# Interface variants of a minibinder against a bacterial DUF559 protein

The target was a bacterial DUF559 domain-containing protein. Its site was a largely helical surface with adjoining loops, where hydrophobic side chains lay among lysines and arginines. The binder was a 73-residue minibinder that faced this site with four strands and their loops. All structures and outcomes described here were computational predictions, not measurements.

Target sequence: MANAFARSLRKSLTQQEAKLWVKLRELKSLGFHFRRQAPIRHIIVDFVSFRDLLVIEVDGGQHNFDEAARKDEARDAFLRGEGFRVLRFWNHEVDRNLNGVMEAVATALGTPTRPA

Starting binder sequence: PESKEIIKKKLKKLKFKQDDSDENIFEKQVNDYIYIFVYESLDGKQHVYIIDNKNDEEYDYEIKSVDEVKKLL

The predicted pose of the binder on its target:
Amino acid sequence: MANAFARSLRKSLTQQEAKLWVKLRELKSLGFHFRRQAPIRHIIVDFVSFRDLLVIEVDGGQHNFDEAARKDEARDAFLRGEGFRVLRFWNHEVDRNLNGVMEAVATALGTPTRPA
Amino acid sequence: PESKEIIKKKLKKLKFKQDDSDENIFEKQVNDYIYIFVYESLDGKQHVYIIDNKNDEEYDYEIKSVDEVKKLL
Repeated sequence: MANAFARSLRKSLTQQEAKLWVKLRELKSLGFHFRRQAPIRHIIVDFVSFRDLLVIEVDGGQHNFDEAARKDEARDAFLRGEGFRVLRFWNHEVDRNLNGVMEAVATALGTPTRPA
Repeated sequence: PESKEIIKKKLKKLKFKQDDSDENIFEKQVNDYIYIFVYESLDGKQHVYIIDNKNDEEYDYEIKSVDEVKKLL
């Protein structure tokens, strides 16, 4: 049950998250619905499609690489235990290869590939 | 309808940055809280998308010309 406390824990969108959200919102016209900053049990994820059981996370780089990797692995394991697939992208991937990010999302959603 | 080259020229003059991989999306951070995107939707029409992190609001609407973006700045 979402409540005022859960909403107060949501963070401001980064520019990369906002840009990706623009693209994810376009998928609504194709029948795919994402939420941003949504709770799954005790954690808040960047983006989720509950119908498609797909979580999308955008990570800003960390100077402490090994700790970030361990936290991401534990978080991903939890989300997978809840039945979700997890796609994780770096900020620079969203910045430099937005088309590639969206291709990966489309593949995970099982959408039709573009005709040749 | 405006050509893509005219759209690009006007938006760059307004200090929007074109996305490196999707040429049809332009972005600008207006301040610490507000991002504005100008993009071509899947139906080929131009849209403005505004995220206001301060008020937790967002707006998405069609525009007929990127000149309409000036009043947001």

Each variant was made from the best design so far, called the baseline, and compared with it. Edits always refer to binder residues.

(1) Tyr35Gln replaced a strand 2 tyrosine that lay against target Thr14 and Gln15 and hydrogen-bonded to the Gln15 backbone. The result was a large predicted loss. The binder could not be placed reliably, suggesting that glutamine lacked the reach and flat surface of the phenol ring.

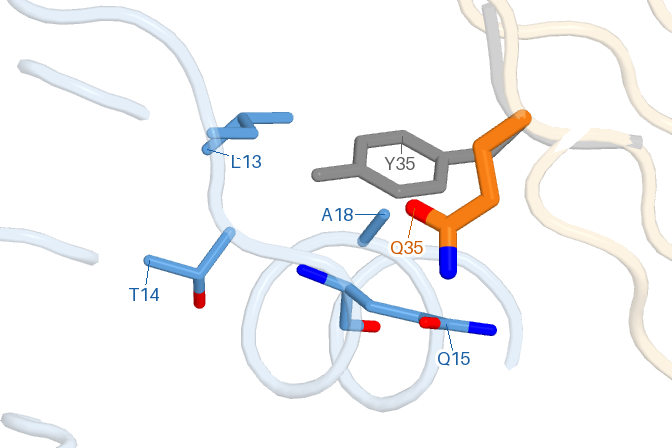
Tyr35Gln laid onto the baseline pose near target Thr14, Gln15 and Ala18, with the old side chain gray, the new one orange and target residues blue. Here and below, any dashes link polar atoms that lie close in one sampled model; the text counts only contacts that most of the models share.

(2) Asp22Asn/Glu27His removed two acids: loop residue Asp22 had formed a salt bridge with target Lys23, while Glu27 on strand 1 had paired with target Lys19 and hydrogen-bonded to Gln15. A large loss was predicted, with no dependable binding geometry. Poorer charge pairing with the lysines was a plausible cause, although the edits were not separated.

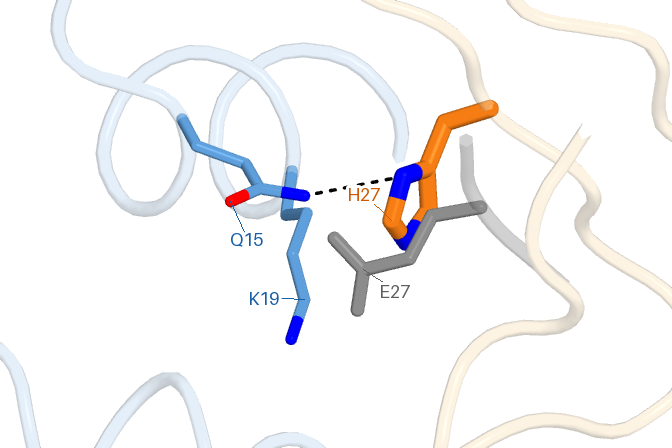
Glu27His beside target Gln15 and Lys19.

(3) Phe37Tyr added a hydroxyl to a strand 2 ring that rested on target Ala18, Lys19 and Val22. This brought a large predicted loss and left the binder's position uncertain. The mostly nonpolar patch probably offered the hydroxyl neither room nor a hydrogen-bond partner.

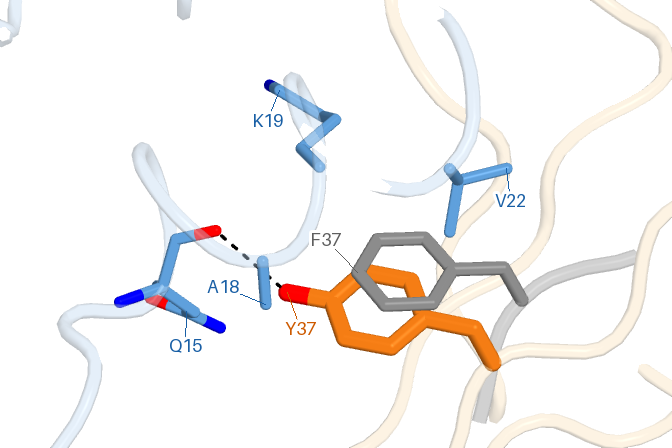
Phe37Tyr with target Gln15, Ala18, Lys19 and Val22.

(4) Asp20Phe put an aromatic ring in place of a loop aspartate that touched target Arg96. It gave a predicted gain and entered the baseline. Phe20 touched the same arginine. Since the aspartate had made no salt bridge there, the ring may have supplied a broader packing surface at little cost.

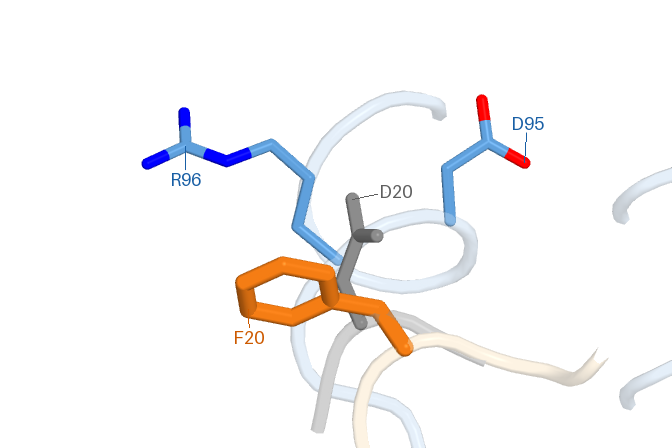
Asp20Phe next to target Asp95 and Arg96.

(5) Tyr49Leu altered a strand 3 residue that hydrogen-bonded to target Trp21 and contacted Trp21, Val22 and Arg25. Predicted binding was essentially unchanged, and the baseline was kept. Leu49 reached only target Val22, while nearby contacts shifted, with binder Glu58 settling against target Trp21 and binder Ile51 leaving target Ala18. The tyrosine's hydrogen bond appeared dispensable.

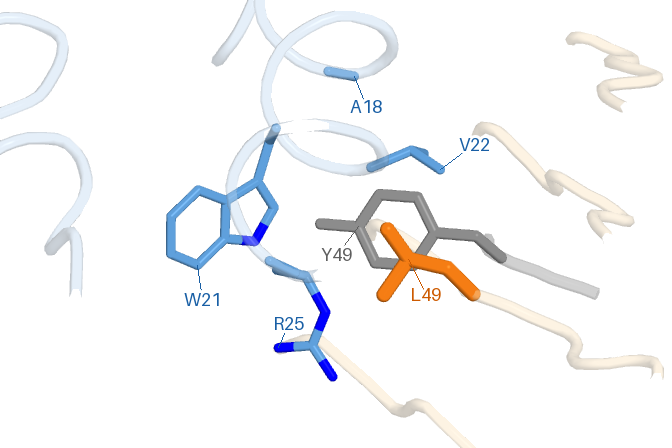
Tyr49Leu with target Trp21, Val22 and Arg25.

(6) Asp19Tyr/Asp60Trp exchanged two acids for aromatics. Loop residue Asp19 had formed a salt bridge with target Lys19 and touched Leu98, and Asp60 on strand 4 had paired with target Arg25. The variant showed a large predicted loss and had no well-defined placement. Lost salt bridges or added bulk, at either position, could have been responsible.

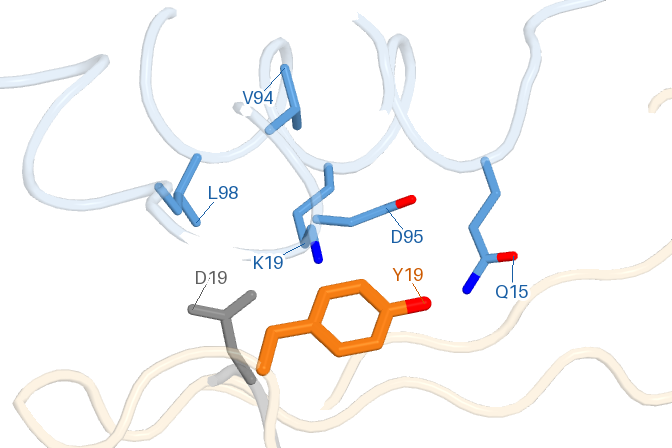
Asp19Tyr laid onto the baseline pose near target Lys19 and Leu98.

(7) Leu42Lys/Glu58Met changed a loop leucine that met target Glu26 through packing and a backbone hydrogen bond, and a strand 4 glutamate that bonded to target Trp21 and Arg36. Together the edits produced a large predicted loss. No reliable complex emerged. Methionine could not replace the glutamate's polar bonds, which may have mattered, but the lysine's share was unknown.

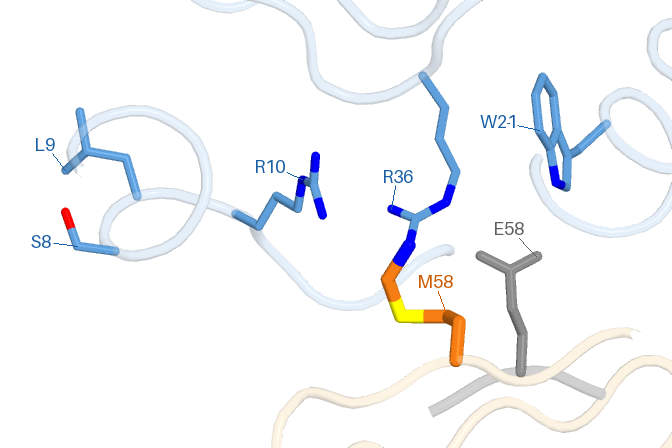
Glu58Met near target Trp21 and Arg36.

(8) Asp22Leu made a hydrophobic residue of the loop acid paired with target Lys23. The predicted loss was large. Leu22 touched target Lys23, Leu98, Asn99 and Ala116, but the salt bridge was gone, and binder Ser21 lost its packing and its backbone hydrogen bond to target Asn99. Consistent with variant 2, the charge seemed important, and extra nonpolar contact did not make up for it.

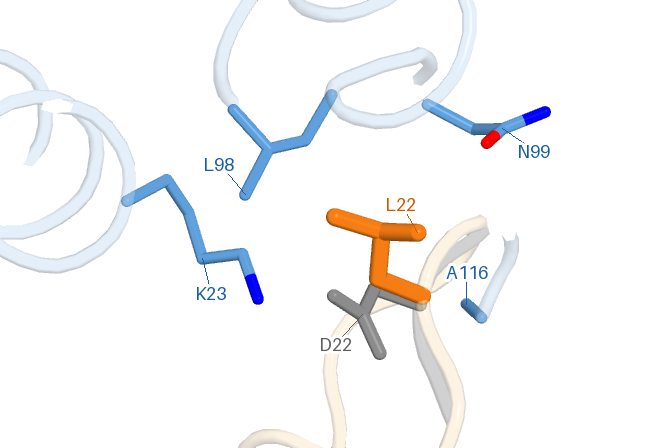
Asp22Leu among target Lys23, Leu98, Asn99 and Ala116.

(9) Ile25Val shortened a strand 1 side chain that lay against target Lys19 and Val22. A predicted loss followed. Val25 only grazed target Lys19 and Lys23, so it was probably too short to fill the space between strand and helix.

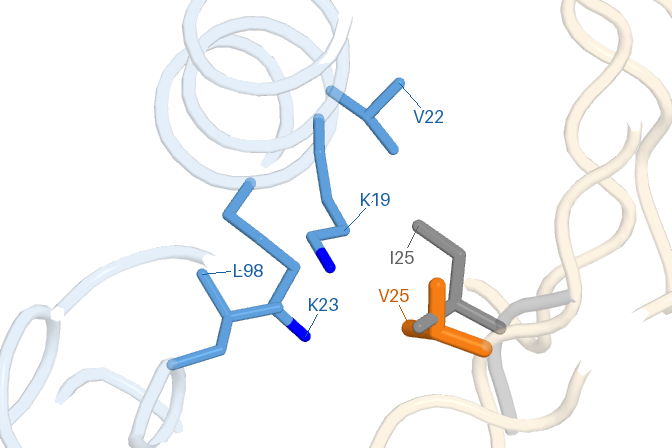
Ile25Val facing target Lys19, Val22 and Lys23.

(10) Tyr49Leu/Ile51Tyr combined two strand 3 edits, at the tyrosine beside target Trp21, Val22 and Arg25 and at an isoleucine on target Leu13 and Ala18. The pair incurred a large predicted loss. Leu49 touched target Arg25, while Tyr51 kept target Leu13, lost Ala18 and hydrogen-bonded to Arg36. Because Tyr49Leu alone had been neutral, the likely cause was Tyr51, perhaps too bulky for this patch, at least alongside Leu49.

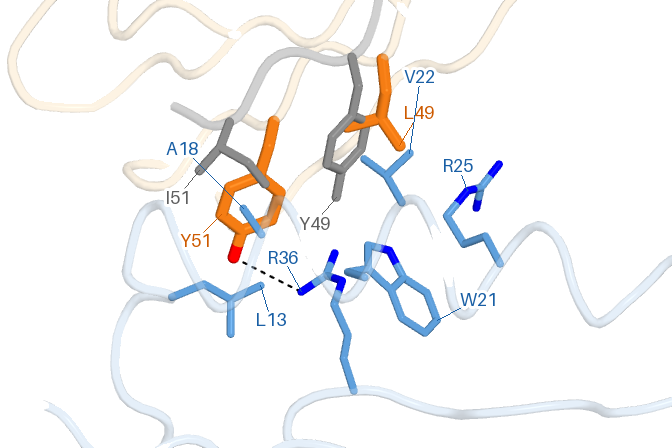
Tyr49Leu/Ile51Tyr with target Leu13, Ala18, Trp21, Arg25 and Arg36.

(11) Ile25Leu moved the branch point of the side chain resting on target Lys19 and Val22. A gain was predicted, and the edit was carried forward. Leu25 retained only Lys19, and binder Glu27 no longer packed against that target lysine. The contacts did not explain the gain, though leucine preserved the volume that valine had given up.

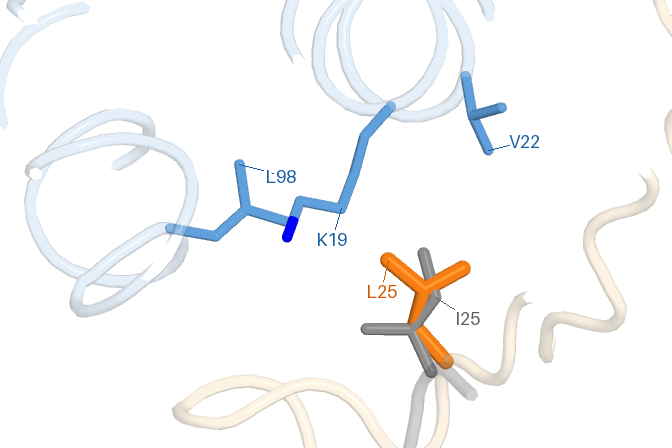
Ile25Leu near target Lys19, Val22 and Leu98.

(12) Ser21Phe enlarged a loop serine that nestled against target Asn97 and Asn99 and hydrogen-bonded to the backbone of Leu98 and Asn99. It led to a large predicted loss, with no trustworthy docked arrangement. Phenylalanine had no hydroxyl for those bonds and probably could not fit so close to the target backbone.

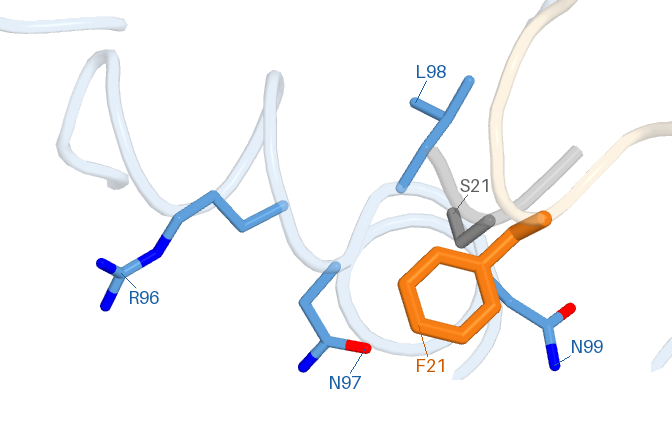
Ser21Phe beside target Asn97, Leu98 and Asn99.

(13) Glu58Ala truncated the glutamate that hydrogen-bonded to target Trp21 and formed a salt bridge with Arg36. This registered as a predicted loss. Ala58 made no lasting contact with the target, supporting a role for the carboxylate that variant 7 had also removed.

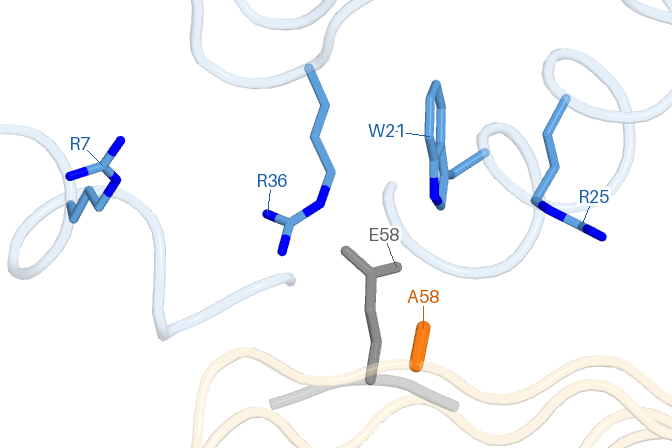
Glu58Ala with target Trp21, Arg25 and Arg36.

(14) His47Lys/Tyr49Leu changed a strand 3 histidine that had no consistent target contact, along with the tyrosine on target Trp21, Val22 and Arg25. The combination yielded a predicted gain, and both edits joined the baseline. Leu49 contacted target Val22 and Arg25, and binder Asp19 gained packing against target Lys19, but Lys47 found no stable partner. Tyr49Leu had been neutral on an earlier baseline, so Lys47 may have helped indirectly, although neither the contacts nor that comparison established this.

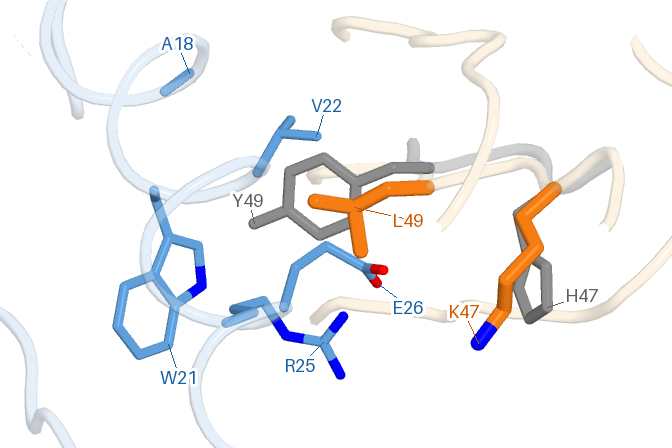
His47Lys/Tyr49Leu with target Trp21, Val22, Arg25 and Glu26.

(15) Leu25Glu/Tyr35Lys introduced charges at the leucine touching target Lys19 and at the tyrosine that now covered target Thr14, Gln15 and Ala18. The outcome was a large predicted loss, and the binding mode was unresolved. Either edit could have disrupted nonpolar packing, and the tyrosine's bond to the target backbone was removed, as in variant 1.

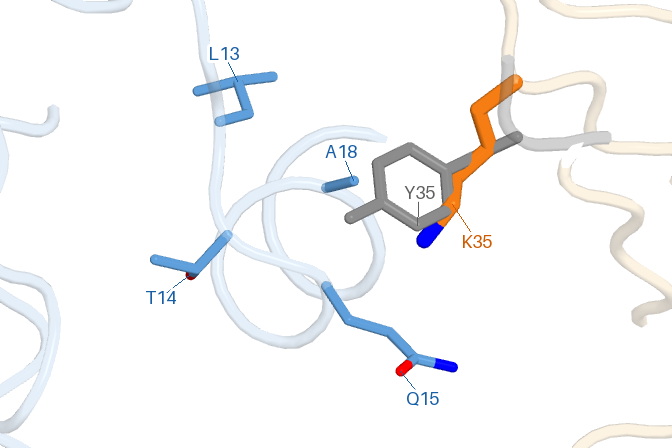
Tyr35Lys near target Thr14, Gln15 and Ala18.

(16) Asn53Gln lengthened a loop amide that touched target Ser12 and hydrogen-bonded to the Leu13 backbone. Neither a clear gain nor a clear loss was predicted, and the edit was not retained. Gln53 kept both interactions and added packing against target Leu13, while binder Tyr35 lost contact with target Thr14. Either amide apparently sufficed.

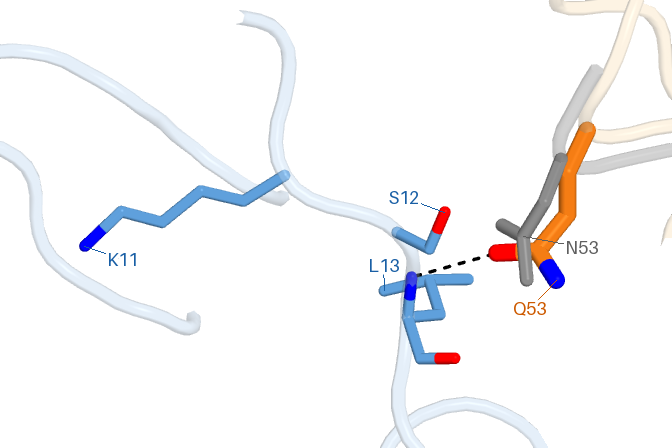
Asn53Gln beside target Lys11, Ser12 and Leu13.

(17) Asp56Trp replaced a strand 4 aspartate that formed a salt bridge with target Arg36 in the baseline. Predicted binding stayed about level, so the aspartate remained. Trp56 lay against target Arg10, Arg36 and Gln37, and this wider packing may have offset the lost charge pair.

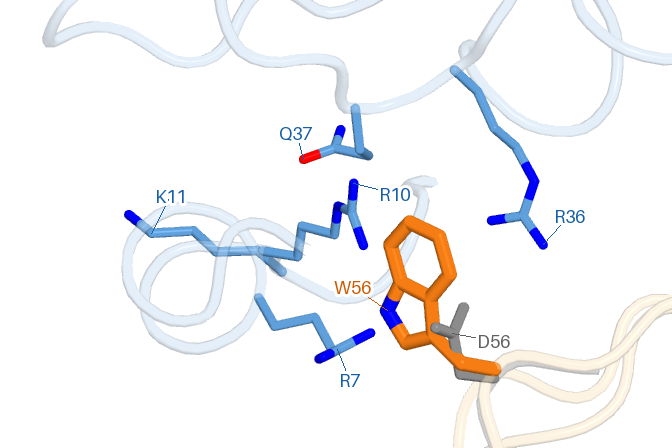
Asp56Trp with target Arg10, Arg36 and Gln37.

The best design overall was variant 14, which carried Asp20Phe/Ile25Leu/His47Lys/Tyr49Leu. It showed a large predicted gain over the start, and its interface was modelled with confidence.

Final binder sequence: PESKEIIKKKLKKLKFKQDFSDENLFEKQVNDYIYIFVYESLDGKQKVLIIDNKNDEEYDYEIKSVDEVKKLL

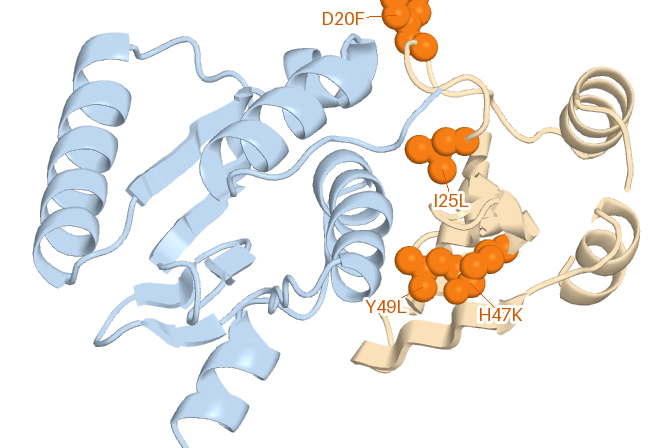
The final complex, with the target pale blue, the binder pale orange and side chains that differ from the start as orange spheres.

Against this target, the predictions favored a hydrophobic binder face over target Leu13, Ala18, Lys19 and Val22. That face included Phe37 without a hydroxyl, a compact Ile51, and leucine at position 25 in preference to isoleucine or the shorter valine. Binder Tyr35 added both a ring and a hydrogen bond to the target Gln15 backbone. In the binder's loop, a small hydrogen-bonding Ser21 suited the backbone of target Leu98 and Asn99, and an aromatic Phe20 suited target Arg96.

Around this core, the predictions favored binder acids facing the target's basic residues: Asp22 for Lys23 and Glu58 for Arg36. Binder Asp19, Glu27 and Asp60 fitted the same pattern, though they were changed only in paired edits. Binder positions 49, 53 and 56 tolerated leucine, glutamine and tryptophan respectively, with Leu49 giving a predicted gain only alongside Lys47. The changes to avoid, according to the predictions, were removing the acids at binder positions 22 and 58, adding bulk at 21 or 51, and putting polar or charged groups into the hydrophobic core.